# Reading a minibinder's interface with ferredoxin–NAD(+) reductase

The target is ferredoxin–NAD(+) reductase from Crenothrix polyspora.

Target sequence: MLLVGTGTGLAPLVGIIYDALQQNHTGPIHLFHGSRDIDGLYLMNEMRELAVTVDNFYYTPCLSGENTATDLITGRAHDVAFAATPTLKGWRVYLCGHPEMVQQTQKKAYLKGASLSDIYTDAFHVNLPTVNVVSSNAF

Starting binder: DIASKFERVMYFFGGNLDPEGRRLLEEGLKAIEEGDAERLAEAAEEFARKKIRSPMNRMLFRLMILILVRQLLQ

Co-folded model of the target and the binder:
């Protein structure tokens, strides 16, 4: 599984990772999360801890803006992801975030061998959803 | 090893453990030493209910414990 998210696009991806691990997915799970600045890399400590605990889960936080942290990769999450994954044949791909990232990454994932039926996207919409009364389940 | 991972997870989500938290840590470590996956899961679930307030952190804790329980059962 390859998962690429930007900004708040991490939240749906964490749900997907949770479900996969709960179902005992044994193949590699690679999460790339990008933000312009470090404040947008929320849950970073939690994802690092999950990667220590789970042998098939890999977490790469990315900064696309100014990077003063020496332990973070500089670059856009999808660029870093494609440099790390030379082929996506047989991979499921999950993309969540800015529409430009989602569109560009979807095209490149297909060209790298991912099946169209194995590429899942959730781009940010121009119309925001109505606030739900069960917001305690939102994190 | 499983015991080291369990201890790490308990301190990450629990921080500085109070006496009840330390008791649950010791119960879990003993369960791991004895290969008792059910007792490990019970100690961890009591810790999750009593010491972890964030729904997200509770979910992640339970997931990490599930992985360790699976490793113990192999």
């Amino acid at each position: 599984m390859l998962l690429v998210g930007t900004g708040t696009g991490l939240a749906p991806l964490v749900g997907i990772i949770y479900d996969a691990l709960q179902q005992n997915h044994t193949g590699p799970i690679h999460l790339f999360h990008g933000s312009r600045d470090i404040d947008g890399l929320y849950l970073m400590n939690e994802m690092r801890e999950l990667a220590v605990t789970v042998d098939n889960f890999y977490y790469t936080p990315c900064l696309s803006g100014e990077n003063t942290a020496t332990d973070l990769i500089t670059g856009r999450a999808h660029d870093v992801a494609f440099a790390a994954t030379p082929t996506l044949k047989g991979w499921r791909v999950y993309l969540c975030g800015h529409p430009e990232m989602v569109q560009q990454t979807q095209k490149k994932a297909y060209l790298k061998g991912a099946s169209l039926s194995d590429i899942y996207t959730d781009a940010f919409h121009v119309n925001l959803p109505t606030v739900n009364v069960v917001s305690s389940n939102a994190f | 090893d499983i015991a080291s991972k369990f201890e790490r997870v308990m301190y990450f989500f629990g921080g500085n453990l109070d006496p009840e938290g330390r008791r649950l840590l010791e119960e879990g470590l003993k369960a791991i030493e004895e290969g008792d996956a059910e007792r490990l899961a019970e100690a961890a679930e009591e810790f999750a209910r009593k010491k972890i307030r964030s729904p997200m952190n509770r979910m992640l804790f339970r997931l990490m414990i599930l992985i360790l329980v699976r490793q113990l059962l192999q």

Every structure and binding change described here is computed rather than measured.

## Helices 1 and 4 along the target's N45–D55 stretch

Is there any binding benefit from M56L/M64I in the binder? None: the pair is a predicted liability against the reference, the best design so far. In binder helix 4, M56 rests on target L43, and M64 on target E49, L50 and T53. Branched side chains may fit less easily than flexible methionines, but the variant has no reliable pose, and neither mutation can be singled out.

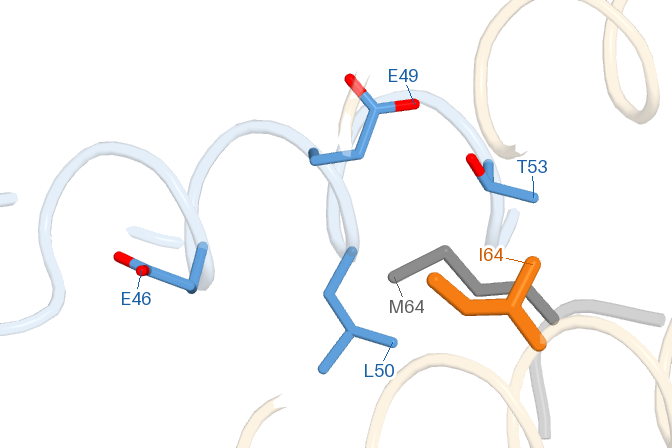
M64I near target E46, E49, L50 and T53, with the old side chain gray, the new one orange and target residues blue. Each close-up shows one of several predicted models, with close polar atoms joined by dashes; the text counts only contacts that most of the models share.

Is K5N neutral as far as binding goes? No, it is predicted to be strongly detrimental. K5, in binder helix 1, hydrogen-bonds to the target's T53 backbone and forms a salt bridge with its D55. Short, uncharged asparagine probably replaces neither interaction.

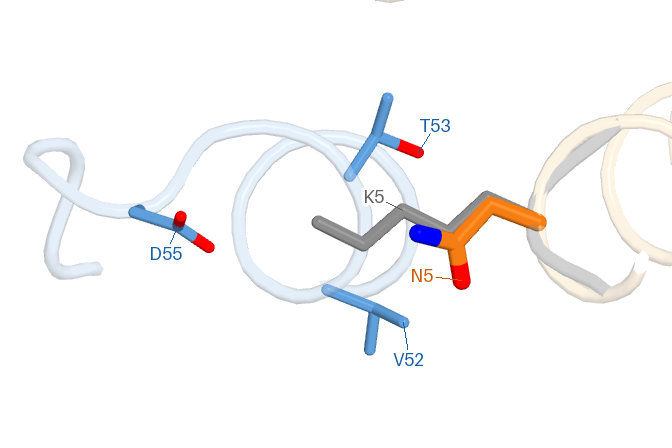
K5N overlaid on the earlier pose, with target V52, T53 and D55.

Is binding preserved, improved or reduced following L60Q? It is sharply reduced in the prediction. The binder's L60 lies against target E46 and M47. Glutamine likely brings a polar amide to a surface better covered by hydrocarbon.

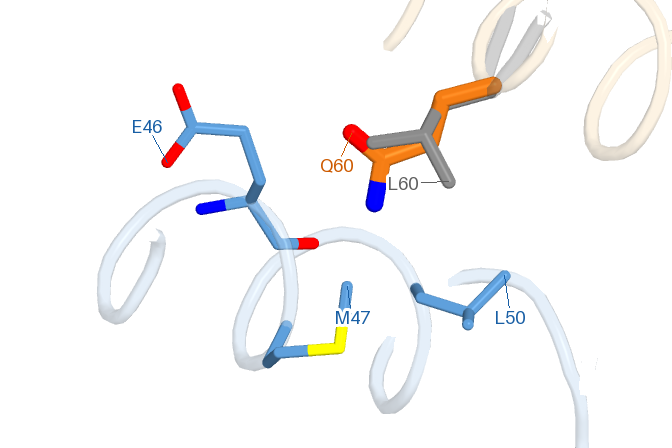
L60Q superimposed on the earlier pose, beside target E46, M47 and L50.

Does K5Y bring any benefit? None; it is a major predicted liability. Tyrosine is longer than asparagine and can donate a hydrogen bond, but it too lacks a charge to pair with target D55. Both results suggest that lysine's charge matters.

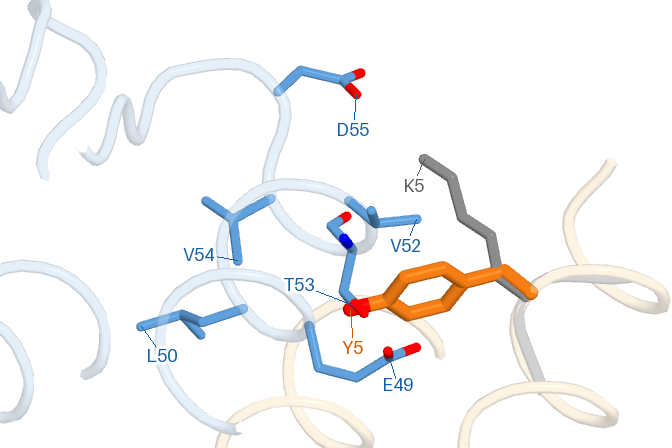
K5Y placed on the earlier pose, with target E49, L50 and V52 through D55.

Is F12W a neutral change? No, modelled binding falls steeply. F12, in binder helix 1, covers target N45, E46 and E49. Tryptophan is also aromatic, so its extra bulk or different shape may be the problem.

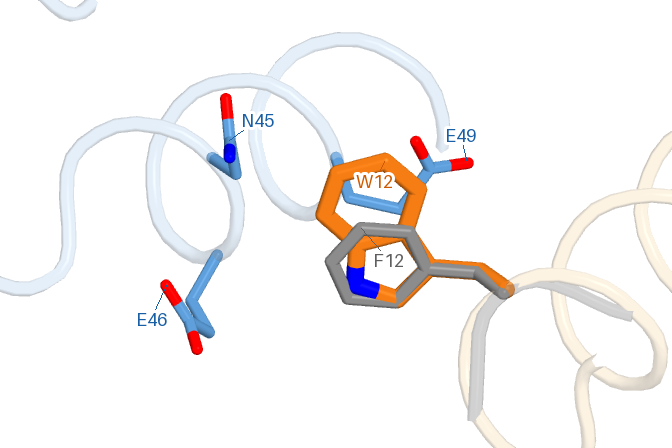
F12W overlaid on the earlier pose, facing target N45, E46 and E49.

## Helix 2 and the margins of the interface

What happens to binding following G21A? It is predicted to improve, and this variant becomes the reference. Neither residue at this position in binder helix 2 keeps steady contact with the target, though the binder's I67 now also touches target T53. Alanine favors helices more than glycine does and may steady the fold; the contacts alone do not explain the gain.

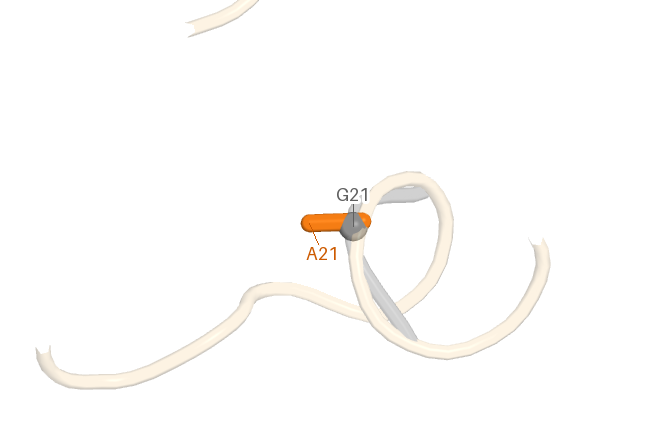
G21A, with no target residue near enough to draw.

Is anything gained from V9D/Q71S? No, the pair is a severe computed liability. The binder's V9 only grazes target T53, while its Q71 brushes T53 and D55. Aspartate might be repelled by nearby target E49 or disturb the binder's own packing, but this round cannot separate its effect from serine's.

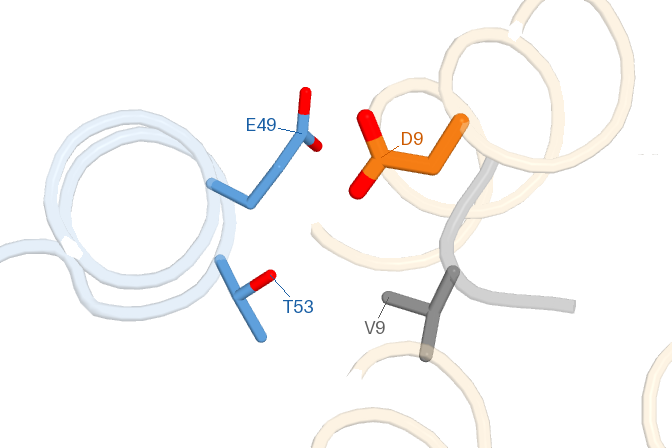
V9D superimposed on the earlier pose, near target E49 and T53.

Is R8K neutral for binding? No, it is expected to be highly detrimental. R8, in binder helix 1, forms a salt bridge with target E49 and leans on V52. Lysine keeps the charge, so arginine's reach and broad, flat guanidinium group probably matter too.

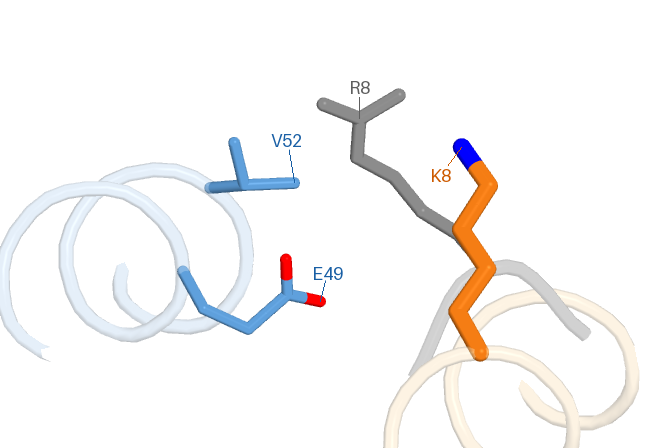
R8K beside target E49 and V52.

Does R70Y preserve, improve or reduce binding? It greatly reduces predicted binding. R70, in binder helix 4, hydrogen-bonds to the backbone of target L21 and Q22 and rests against N24. Arginine can donate to several carbonyls at once, which tyrosine's lone hydroxyl is unlikely to match.

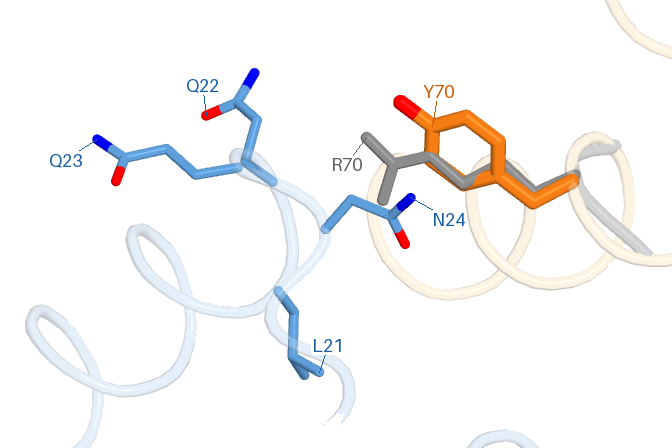
R70Y placed on the earlier pose, with target L21, Q22, Q23 and N24.

Is there any benefit from Q71K? Yes, a predicted one, and the mutation joins G21A in the reference. Where glutamine scarcely reaches target T53 and D55, lysine forms a salt bridge with D55. A second positive partner for that aspartate, alongside the binder's K5, plausibly accounts for the gain.

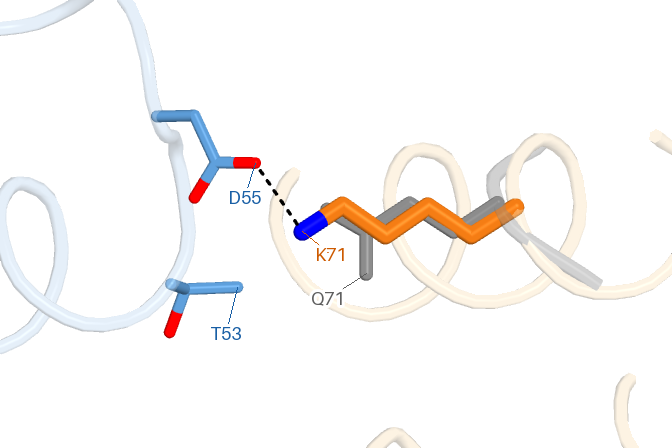
Q71K next to target T53 and D55.

## Around the target's E46 and E49

Is R8Y/L66T a neutral change? No, it is very detrimental in the prediction. Tyrosine cannot form R8's salt bridge with target E49. In binder helix 4, L66 lies on target Q22, and threonine is smaller and less suited to helices. Either mutation, or both, could be responsible.

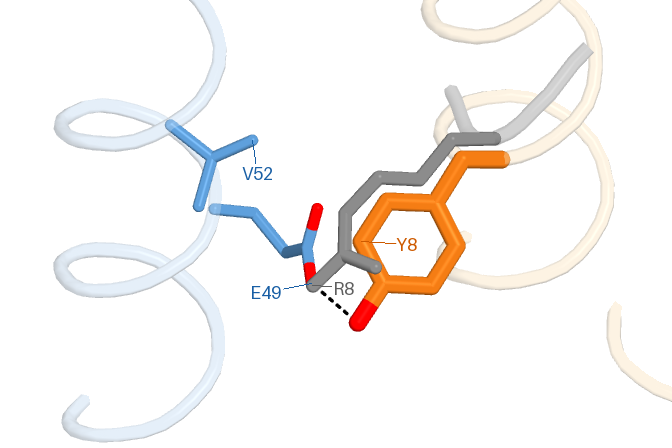
R8Y near target E49 and V52.

Is binding preserved, improved or reduced following N57H/L73A? Modelled binding improves, and both mutations enter the reference. In binder helix 4, N57 hardly meets target E46, whereas H57 hydrogen-bonds to it and lays its ring against it. The binder's neighboring M56 also regains its contact with target L43. Position 73 has no lasting target contact before or after, so histidine is the likelier contributor, though it is not tested alone.

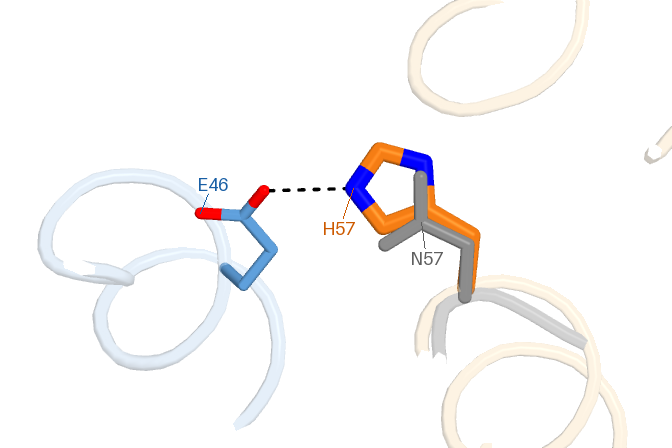
N57H beside target E46.

Does L60D offer any benefit? None; the predicted penalty is large. Aspartate gives up leucine's nonpolar surface against target E46 and M47 and puts a negative charge beside the glutamate. Since uncharged glutamine also fares badly, lost hydrophobic packing is the likely common cause.

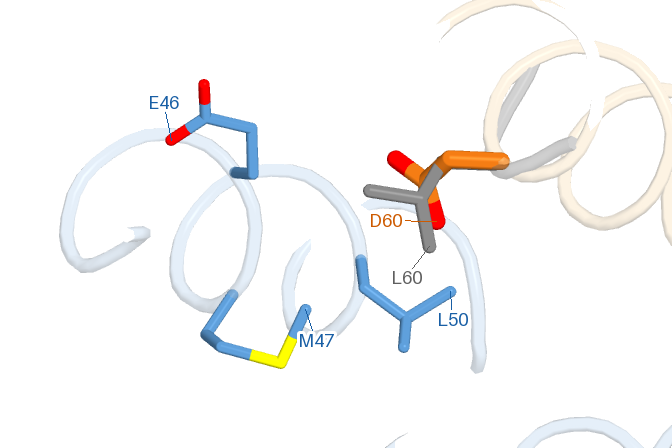
L60D overlaid on the earlier pose, with target E46, M47 and L50.

Is P55E/H57N neutral as far as binding goes? No, computed binding drops sharply. Restoring asparagine removes the histidine that bonds to target E46. The binder's P55 has no steady target contact, but glutamate could alter the local shape of helix 4 or repel the acidic target surface. Earlier references tolerate N57, which casts suspicion on P55E without isolating it.

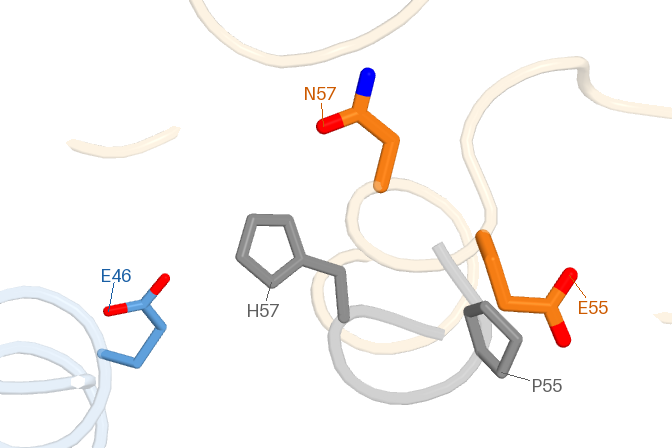
P55E/H57N superimposed on the earlier pose, near target E46.

## Side chains facing the target's V54, V52 and Y18

How does binding fare following I67V? It is predicted to be roughly preserved, and the reference keeps I67. Both isoleucine and valine touch target V54, so the extra carbon seems dispensable at this spot in binder helix 4.

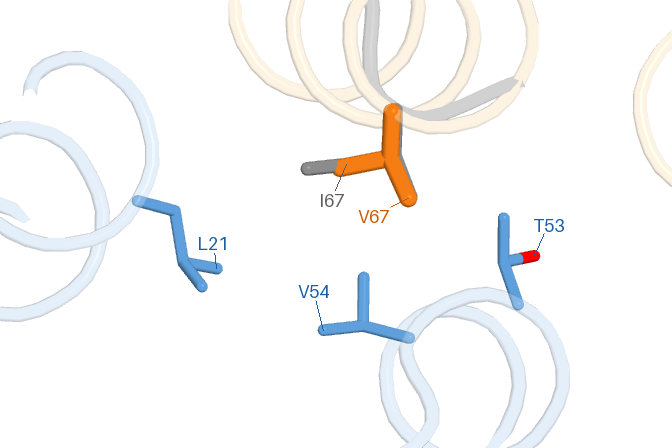
I67V with target L21, T53 and V54.

Is there any benefit from R8Y alone? None; it is a heavy predicted liability even without L66T. Tyrosine might cover target V52, but it offers E49 no positive charge. Together with R8K, this suggests the site needs both arginine's charge and its shape.

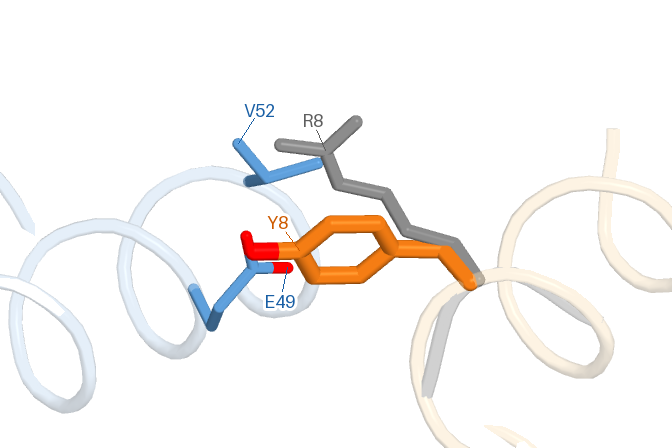
R8Y placed on the earlier pose, beside target E49 and V52.

Is L63V a neutral change? Yes, about neutral in the prediction, so the reference keeps L63. Valine maintains leucine's contacts with target Y18 and L21. Elsewhere, the binder's M56 picks up target V14 while its I67 loses V54, shifts that may offset each other.

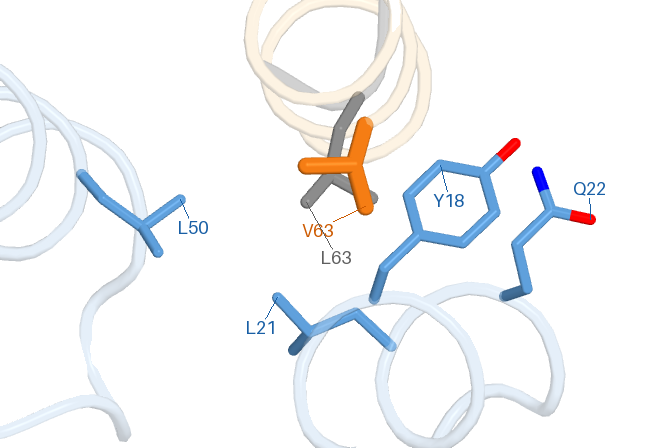
L63V among target Y18, L21, Q22 and L50.

## The whole interface

The best design carries G21A/N57H/Q71K/L73A. It has a confidently modelled interface and is predicted to bind far better than the starting binder.

Final binder: DIASKFERVMYFFGGNLDPEARRLLEEGLKAIEEGDAERLAEAAEEFARKKIRSPMHRMLFRLMILILVRKLAQ

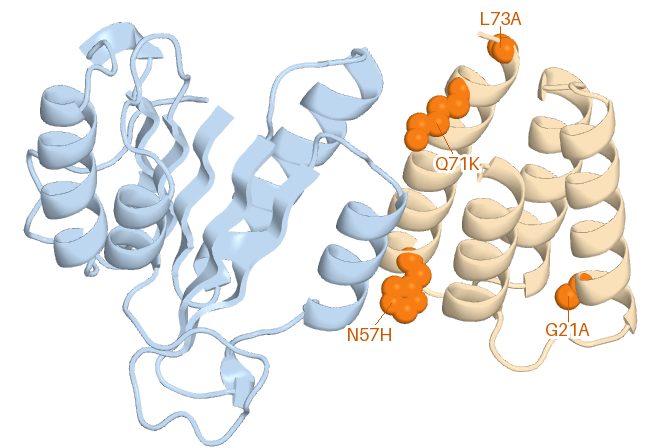
The final complex, with the target pale blue, the binder pale orange and side chains that differ from the start as orange spheres.

The predictions favor a nonpolar face on binder helix 4, bordered by positive charges and hydrogen-bond donors. The target's acids each have partners: binder K5 and K71 for D55, R8 for E49, and H57 for E46. Binder R70 suits the target backbone at L21 and Q22, and phenylalanine is preferred to tryptophan at binder position 12.

On the nonpolar face, the predictions favor leucine at binder position 60, against target E46 and M47, and keeping M56 and M64 rather than replacing both with branched residues. Positions 63 and 67 each accept valine without gain. Away from the interface, alanine is favored over glycine at binder position 21.

The changes to avoid are polar residues at binder position 60, loss of charge at 5, and replacement of the arginines at 8 or 70, even by lysine at 8. New acidic residues also call for caution, since every variant adding one is predicted to bind much worse, although only L60D is tested alone.